# Engineering an antibody Fv against succinate dehydrogenase assembly factor 2

The target is succinate dehydrogenase assembly factor 2 from Alloalcanivorax; the sequence shown may be one domain of it.

Target sequence: MTPPESLDIAEQKRRFHWQCRRGASEVEVVLNAYLERFFEVDDEQRRARFARLLECEDVDLLEWFTRRSEPEDPELRAFVAELLDRVAQKG

Starting antibody, heavy and light variable domains: VH: EVQLQQSGPELVKPGASVKMSCKASGYTFTDYAMHWNKQSHGKSLEWIGYIMTDLDLTGYNHKFKGKATLTVDKSSSTAYMDVRTLTSEDSAVYYCGREAPYGESYWGQGTTLTVSS VL: DVLMTQTPLSLPVSLGDQASISCRSSQTVLYKPGNNFLEWYLQKPGQSPKLLIYKGSNRASGVPDRFSGSGSGTDFTLKISRVEAEDLGVYYCFQSLHLPWTFGGGTKLEIK

Predicted starting complex, target first:
């Protein structure tokens, strides 16, 4: 029986909240929007992709979020495209 | 084809504000950020900032924070720049521009702003 | 802010000559191996700037192969192998690694 995800998720969310702090405030807004709106309801696979995204440098994140470039990894590319679409939707 | 059509020239008095526009066509407006640049007569370019057109999120050059405000109207595929508290130092040509992966770059034709007392 | 220094400020040439323009940044614009956040633009009289080179050495779409960019880190060069009349104008380098992003002061290419 897997332990309640809410306890592990709450600790993960707190740790990732610190990792969402970035040099570019607009990058922070996108990352925090995911963390606040989707992190707890997404599956483990999507949360793992978000964790990978948090390991990327601010230069890459800004490039991707403004669509000046794309991630080379197809899985991360798809996740970023989905992230931007989801964050743009209200509610 | 991608086109960025900027609003016409502006002649304004010091202390006023001006709002100029950049209408995009030929692509999905919300897929790319819009950048703005300033070029004073006979001088180099200065990057003002960008706006993430889908998210309404902005990044500014610190030199223009409080002076320029970037906004968008998604329904008309139009980006706007408001320049406030005008002085003669704000007289310039202002360009909007869109970039994309692999060296795609498109610029509007420029909007000339003249601040004259 | 990263200072982008271009030399020379003015470059008179004859048609058919090779031209070489230098750009030096006060901080490296190299991010990861081979990834230089350095662009070159040409602004012809009365026109908006047009992208020539991105990432230090890649020609933008439609740019003739007589244009080449080279260099890495802090020192970059734009070369025109055989100058044509349509190449006249002001050349700018631009860095997009460090906020705020900054342009060089320009190099005016003119015919003798």
């Amino acid at each position: 029986m897997t332990p309640p995800e809410s306890l592990d998720i709450a600790e993960q969310k707190r740790r990732f909240h610190w990792q969402c702090r970035r040099g570019a405030s607009e990058v922070e807004v996108v990352l925090n929007a995911y963390l606040e709106r989707f992190f707890e309801v997404d599956d483990e696979q999507r949360r793992a992709r978000f964790a990978r995204l948090l390991e990327c440098e601010d230069v890459d994140l800004l490039e991707w979020f403004t669509r000046r470039s794309e991630p080379e990894d197809p899985e991360l590319r798809a996740f970023v495209a989905e992230l931007l679409d989801r964050v743009a939707q209200k509610g | 084809e991608v086109q960025l059509q900027q609003s016409g020239p502006e002649l304004v008095k010091p202390g006023a504000s001006v709002k100029m526009s950049c209408k995009a066509s030929g692509y999905t407006f919300t897929d790319y950020a819009m950048h703005w640049n300033k070029q004073s007569h006979g001088k180099s370019l200065e990057w003002i900032g960008y706006i993430m057109t889908d998210l309404d999120l902005t990044g500014y050059n610190h030199k223009f924070k409080g002076k320029a405000t970037l906004t968008v109207d998604k329904s008309s595929s139009t980006a706007y720049m408001d320049v406030r508290t005008l002085t003669s130092e704000d007289s310039a040509v202002y360009y909007c521009g869109r970039e994309a992966p692999y060296g795609e770059s498109y610029w509007g034709q420029g909007t000339t702003l003249t601040v004259s007392s | 802010d990263v200072l982008m220094t271009q030399t020379p400020l003015s470059l008179p040439v004859s048609l058919g000559d090779q031209a070489s323009i230098s750009c030096r940044s006060s901080q490296t614009v190299l991010y990861k191996p081979g990834n230089n956040f350095l662009e070159w633009y040409l602004q012809k009289p009365g026109q908006s700037p047009k992208l020539l080179i991105y990432k230090g050495s890649n020609r933008a779409s439609g740019v003739p192969d007589r244009f080449s960019g080279s260099g890495s880190g802090t020192d970059f060069t734009l070369k025109i192998s055989r100058v044509e009349a349509e190449d006249l104008g002001v050349y700018y380098c631009f860095q997009s690694l460090h906020l705020p992003w900054t342009f060089g002061g320009g190099t005016k290419l003119e015919i003798k």

Every structure and every binding change described here was computed by a structure prediction model, from its own confidence in the interface, and none was measured. Residues are numbered sequentially along each chain.

## Heavy chain L55I

The first mutation was L to I at position 55, in CDR-H2 of the heavy chain. Applied to this binder, it was predicted to yield a looser binder of the target, so the starting antibody remained the template. In the template, L55 packed against target V87 and A88, a small greasy patch. The model could not place I55 with confidence. Isoleucine is just as hydrophobic but branches closer to the backbone, so shape rather than polarity probably explains the loss.

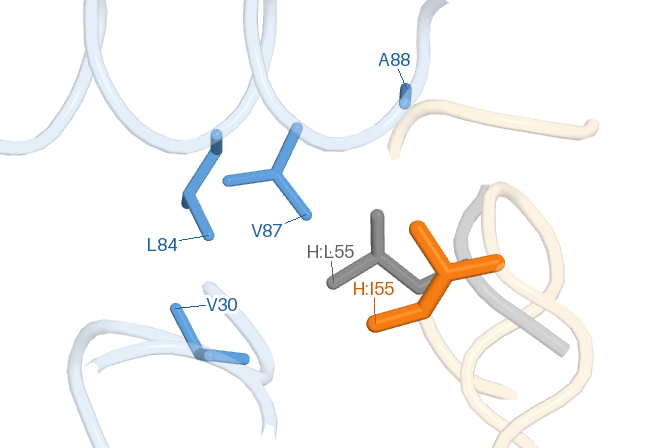
Heavy-chain L55I beside target residues V30, L84, V87 and A88, with the old side chain in gray, the new one in orange and the target in blue. These views use one predicted model apiece and draw its polar contacts as dashes; some don't hold up in repeat predictions, and the text doesn't count them.

## Heavy chain L57F

Two residues along the same loop, L was changed to F at position 57. Under this mutation, predicted affinity for the target went down sharply, and the template stood. L57 had packed on target V29. Phenylalanine is also hydrophobic, but it is larger and flatter, and the model found no dependable position for it. The likeliest reading is that this surface, as the template met it, had no room for the bigger ring.

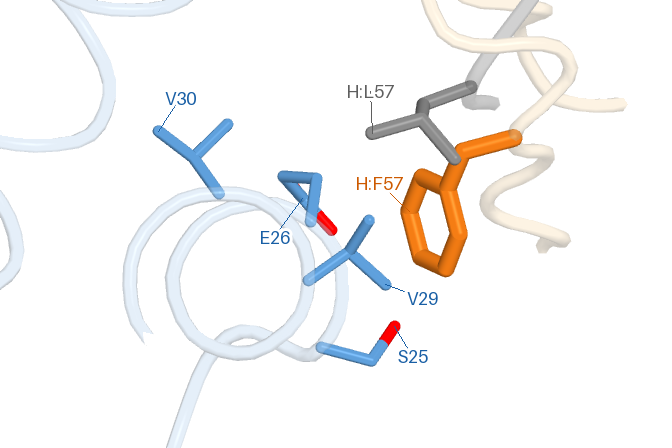
Heavy-chain L57F near target residues S25, E26, V29 and V30.

## Heavy chain L57F and E99W

This mutant combined L to F at position 57 with E to W at position 99, in CDR-H3. The affinity call was strongly down, again as a prediction, and the template was unchanged. E99 had formed a salt bridge with target R68 and packed against it, while L57 covered V29. Neither new side chain was placed reliably. Since F57 alone had fared just as badly, it may account for the result, and the pair says little about W99 itself.

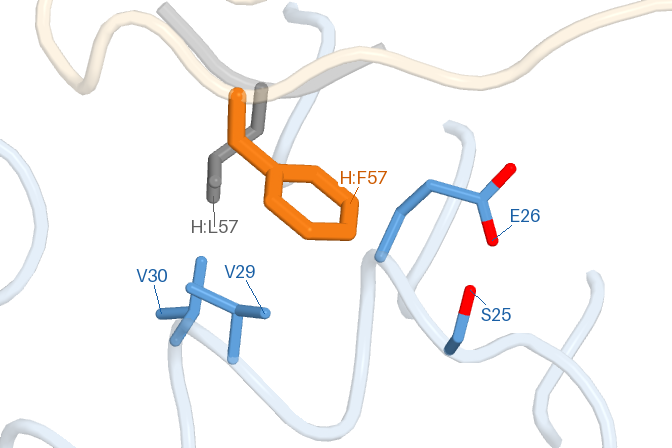
Heavy-chain L57F, from the double mutant, near target residues S25, E26, V29 and V30.

## Heavy chain D31G and T58A

Here D became G at position 31, in CDR-H1, and T became A at position 58, in CDR-H2. For this variant, affinity relative to the template was predicted to rise, and it became the new template. The contacts do not explain why. The backbone of D31 had hydrogen-bonded to target R67, and G31 only grazed that residue. Position 58 lay at the fringe of E26 before and after. Elsewhere, heavy L57 picked up packing on E26, while heavy P101 lost its contact with S69. The two mutations were never separated, so neither can claim the gain.

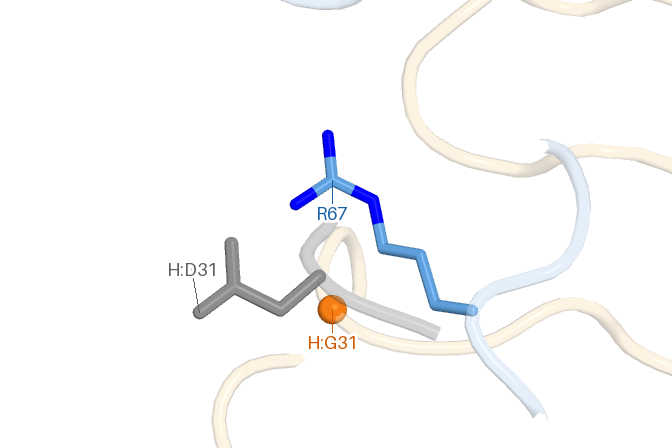
Heavy-chain D31G beside target residue R67.

## Heavy chain Y102M and light chain L97D

One mutation fell in each chain: Y to M at heavy position 102, in CDR-H3, and L to D at light position 97, in CDR-L3. Applied together to this binder, they were predicted to yield a much looser binder of the target, and the template was kept. Heavy Y102 had hydrogen-bonded to target E63 and packed on E63 and R68; light L97 had packed on V59. The mutant had no trustworthy pose. A charged aspartate is a poor partner for a valine, which may have contributed, but the loss of the tyrosine could matter as much.

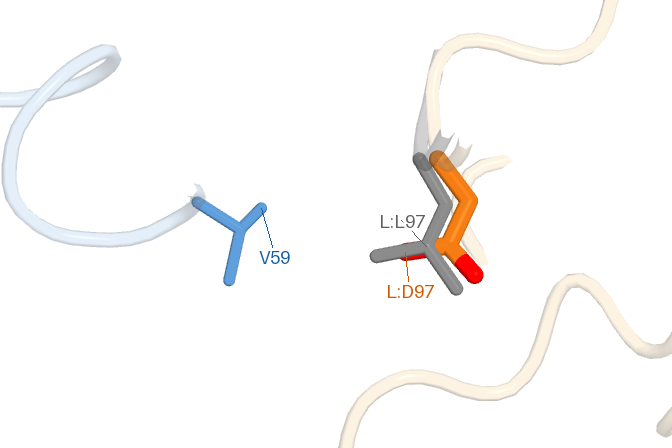
Light-chain L97D, laid onto the earlier design's pose, near target residue V59.

## Heavy chain Y32F, Y50N, A58P and Y102F

Four heavy-chain positions changed at once: Y to F at 32, Y to N at 50, A to P at 58 and Y to F at 102. Under this set, predicted affinity for the target dropped steeply, and the template was retained. The most connected of these residues was Y50, which hydrogen-bonded to target E26 and packed on E26, L62 and T66. Y102 held E63 and R68, while Y32 and A58 sat at the margins. None of the replacements was confidently positioned. Asparagine is polar but much smaller than tyrosine and has no ring, so it probably could not cover the same surface, though the four effects cannot be disentangled.

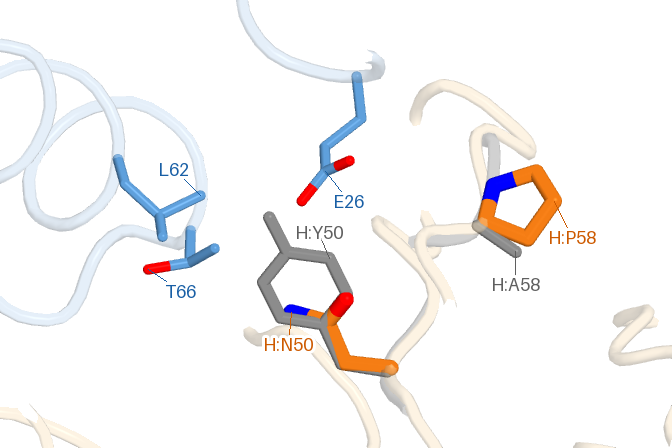
Heavy-chain Y50N and A58P, laid onto the earlier design's pose, near target residues E26, L62 and T66.

## Light chain F37L and S96M

Both mutations were in the light chain: F to L at position 37, in CDR-L1, and S to M at position 96, in CDR-L3. The affinity call was heavily down, by prediction, so the template did not change. F37 had packed on target V59 and E63, and S96 had made only marginal contact with R68. Neither replacement could be located with confidence. Leucine keeps the hydrophobic character but gives up the aromatic ring, which may have cost coverage of V59. Methionine's extra bulk beside R68 is an equally open suspect.

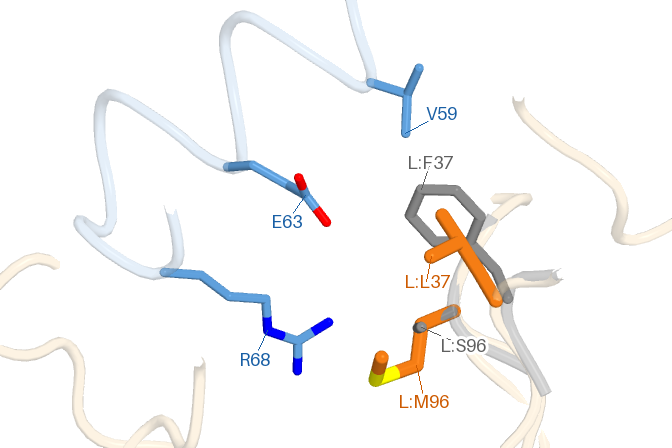
Light-chain F37L and S96M, laid onto the earlier design's pose, near target residues V59, E63 and R68.

## Heavy chain G59K with light chain Y31K, F37Y and S96L

This mutant carried G to K at heavy position 59 and, in the light chain, Y to K at 31, F to Y at 37 and S to L at 96. For this variant, affinity relative to the template was predicted to fall a long way, and the template held. Light Y31 had hydrogen-bonded to target D60 and packed on E57, V59 and D60; F37 had covered V59 and E63. Heavy G59 and light S96 had contributed little. The mutant's pose was unreliable throughout. Lysine at 31 would suit the acidic E57 and D60 by charge, so charge alone does not explain the failure; losing the tyrosine ring may have mattered.

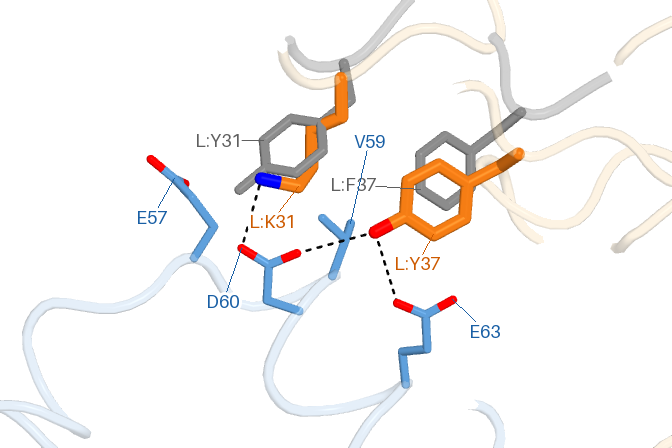
Light-chain Y31K and F37Y near target residues E57, V59, D60 and E63.

## Heavy chain M52F

A single mutation turned M into F at position 52, in CDR-H2. Applied to this binder, it was predicted to yield a far looser binder of the target, and the template stayed. M52 had packed on target E26, F65 and T66. F52 was still placed at the interface, touching E26, V30, L62 and T66, but it no longer met F65, and neighboring heavy Y50 lost its packing on T66. The rigid ring probably displaced its surroundings where the flexible methionine had fitted among them.

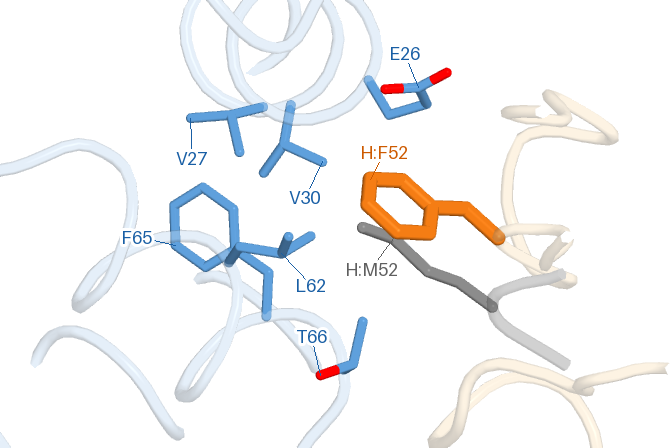
Heavy-chain M52F among target residues E26, V27, V30, L62, F65 and T66.

## Heavy chain E99W

E to W at position 99, in CDR-H3, was now tested alone. Under this mutation, predicted affinity for the target went up, and W99 joined the template. The salt bridge between E99 and target R68 disappeared. In its place, the tryptophan packed on both R68 and T66 and hydrogen-bonded to T66. A broad aromatic side chain can lie against an arginine and still reach its neighbor, which plausibly outweighed the lost charge pairing.

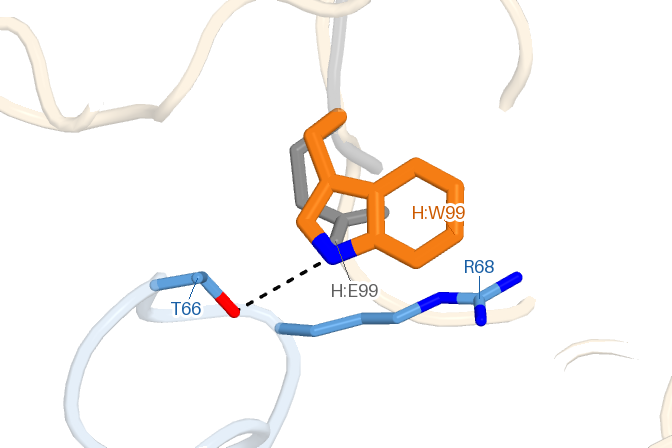
Heavy-chain E99W beside target residues T66 and R68.

## Heavy chain A58Y and G59H

Two adjacent CDR-H2 residues changed: A to Y at position 58 and G to H at 59. The affinity call was down, again only predicted, and the template was kept. H59 did gain a hydrogen bond to target E26 and packed on it, while Y58 stayed peripheral. Heavy P101, heavy Y102 and light W101 also gained contacts, with S69, E70 and R68 respectively. Against that, heavy W99 lost its hold on T66 and heavy Y50 lost L62. The added bulk may have shifted the heavy chain off its better contacts.

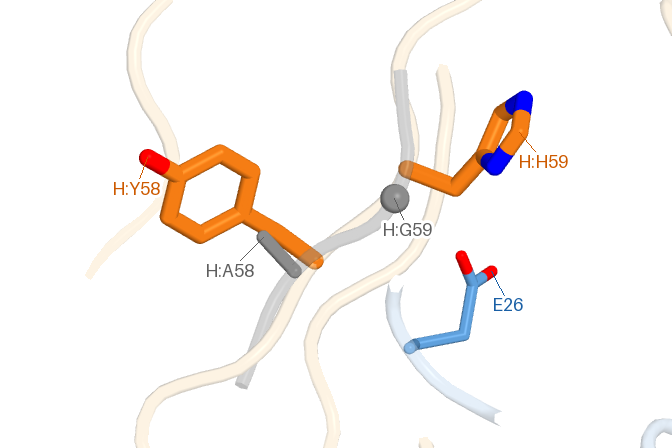
Heavy-chain A58Y and G59H near target residue E26.

## Heavy chain A33T and light chain L99K

This mutant paired A to T at heavy position 33, in CDR-H1, with L to K at light position 99, in CDR-L3. For this variant, affinity relative to the template was predicted to rise, and both mutations were carried forward. T33 kept the packing on target T66 and added a hydrogen bond from its side chain to the T66 backbone. K99 gave up L99's packing on L62 for a salt bridge with E26. Opposite charges pairing at E26 offer a sensible reason, but the two mutations were not tested apart. W99 no longer touched T66, so that contact was evidently dispensable here.

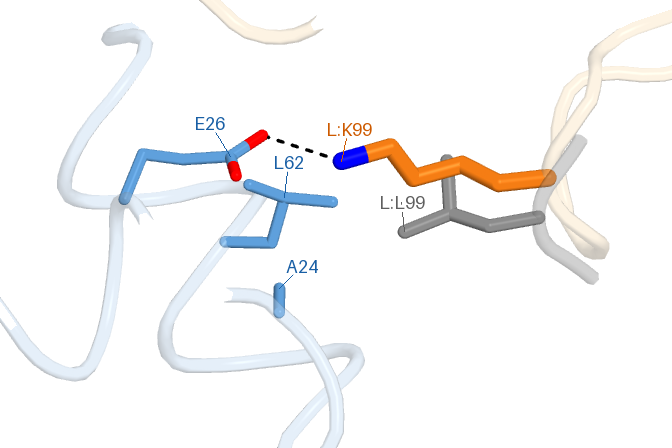
Light-chain L99K near target residues A24, E26 and L62.

## Light chain Y31H and W101Y

In the light chain, Y became H at position 31 and W became Y at 101. Applied to this binder, the pair was predicted to yield a binder of the target about equivalent to the template, which was left as it was. H31 kept the hydrogen bond to target D60 and the packing on E57 and V59. Y101 lost W101's packing on R68 and only brushed L62, while light E39 gained a salt bridge with R68. That new link may have offset the smaller ring.

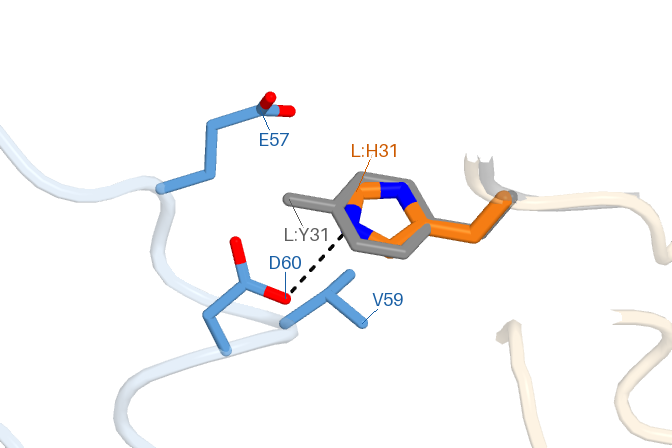
Light-chain Y31H near target residues E57, V59 and D60.

## Light chain K32R and K99D

The next light-chain mutant had K to R at position 32 and K to D at 99. Under these mutations, predicted affinity for the target went down severely, and the template was unchanged. K32 had been salt-bridged to target D60, and K99 to E26. No reliable pose emerged. Arginine preserves the positive charge at 32, whereas D99 would set one acid against another at E26, making it the more likely culprit, though not a proven one.

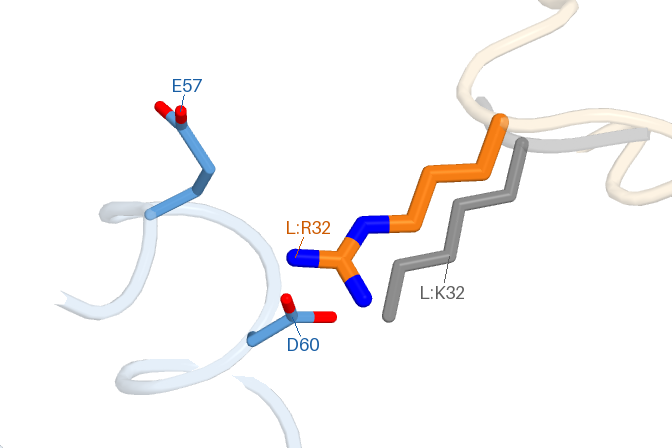
Light-chain K32R, laid onto the earlier design's pose, near target residues E57 and D60.

## Heavy chain D54K, L57F, Y102P and G103P

Four heavy-chain mutations came together: D to K at 54 and L to F at 57, in CDR-H2, with Y to P at 102 and G to P at 103, in CDR-H3. The affinity call was up, as a prediction, and the set entered the template. D54 had paired with target R67; K54 instead formed a salt bridge with D85 and packed on L84 and A88. F57, so damaging earlier, now packed on S25, E26 and V29. Positions 102 and 103 had no steady target contact before or after. K54's mix of charge and greasy chain suits its new neighbors, but the gain belongs to the set.

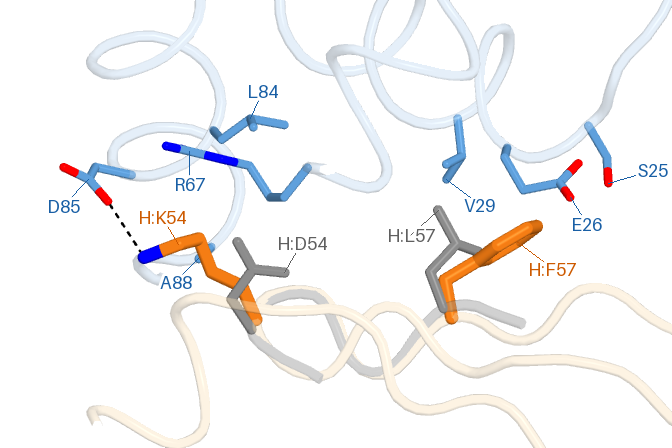
Heavy-chain D54K and L57F near target residues S25, E26, V29, R67, L84, D85 and A88.

## Heavy chain K54G and W99D

Finally, K became G at heavy position 54 and W became D at 99. For this variant, affinity relative to the template was predicted to fall drastically, and the template survived. G54 kept only faint contact with target V87 and A88, losing the salt bridge to D85. D99 still packed on R68. Heavy T33 also lost its hydrogen bond to T66. Glycine has no side chain with which to reach D85, a likely part of the damage, but the share due to D99 is unknown.

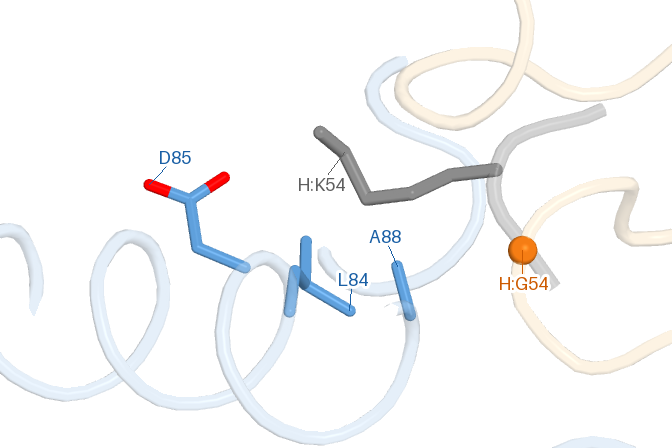
Heavy-chain K54G near target residues L84, D85 and A88.

## The final design

The best design was therefore the template containing K54, F57, P102 and P103, which was predicted to bind far better than the starting antibody. Relative to that start, it carries D31G, A33T, D54K, L57F, T58A, E99W, Y102P and G103P in the heavy chain and L99K in the light chain.

Final antibody, heavy and light variable domains: VH: EVQLQQSGPELVKPGASVKMSCKASGYTFTGYTMHWNKQSHGKSLEWIGYIMTKLDFAGYNHKFKGKATLTVDKSSSTAYMDVRTLTSEDSAVYYCGRWAPPPESYWGQGTTLTVSS VL: DVLMTQTPLSLPVSLGDQASISCRSSQTVLYKPGNNFLEWYLQKPGQSPKLLIYKGSNRASGVPDRFSGSGSGTDFTLKISRVEAEDLGVYYCFQSLHKPWTFGGGTKLEIK

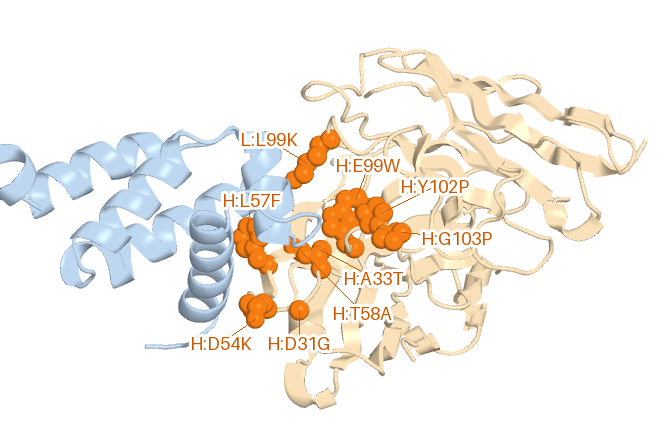
The whole final complex, with the target in pale blue, the binder in pale orange and the side chains that differ from the start as orange spheres.

## What this target wants from a binder

The predictions favor a heavy chain that covers the greasy patches with closely fitted side chains. At 55, leucine on V87 and A88 was preferred to isoleucine; at 52, methionine was preferred to phenylalanine. Position 57 depends on context: phenylalanine failed alone but was accepted alongside K54 and the two prolines. Tyrosine at 50 serves E26 and T66, and asparagine appeared there only in a failed combination.

Charge should be matched to the target's acids. Lysine at heavy 54 reaches D85, and lysines at light 99 and 32 pair with E26 and D60. Aspartate at light 99 is best avoided, with the caveat that it was tried only beside K32R. At heavy 99, tryptophan against R68 was favored over glutamate, even at the cost of a salt bridge. Threonine at heavy 33 is a promising partner for the T66 backbone, though it arrived with another mutation.

In the light chain, the predictions favor keeping phenylalanine at 37 and leucine at 97 over V59, although their replacements were tested only in combinations. Tyrosine or histidine at 31 can serve D60. Extra bulk at heavy 58 and 59 looks unwise, even when it brings a new hydrogen bond.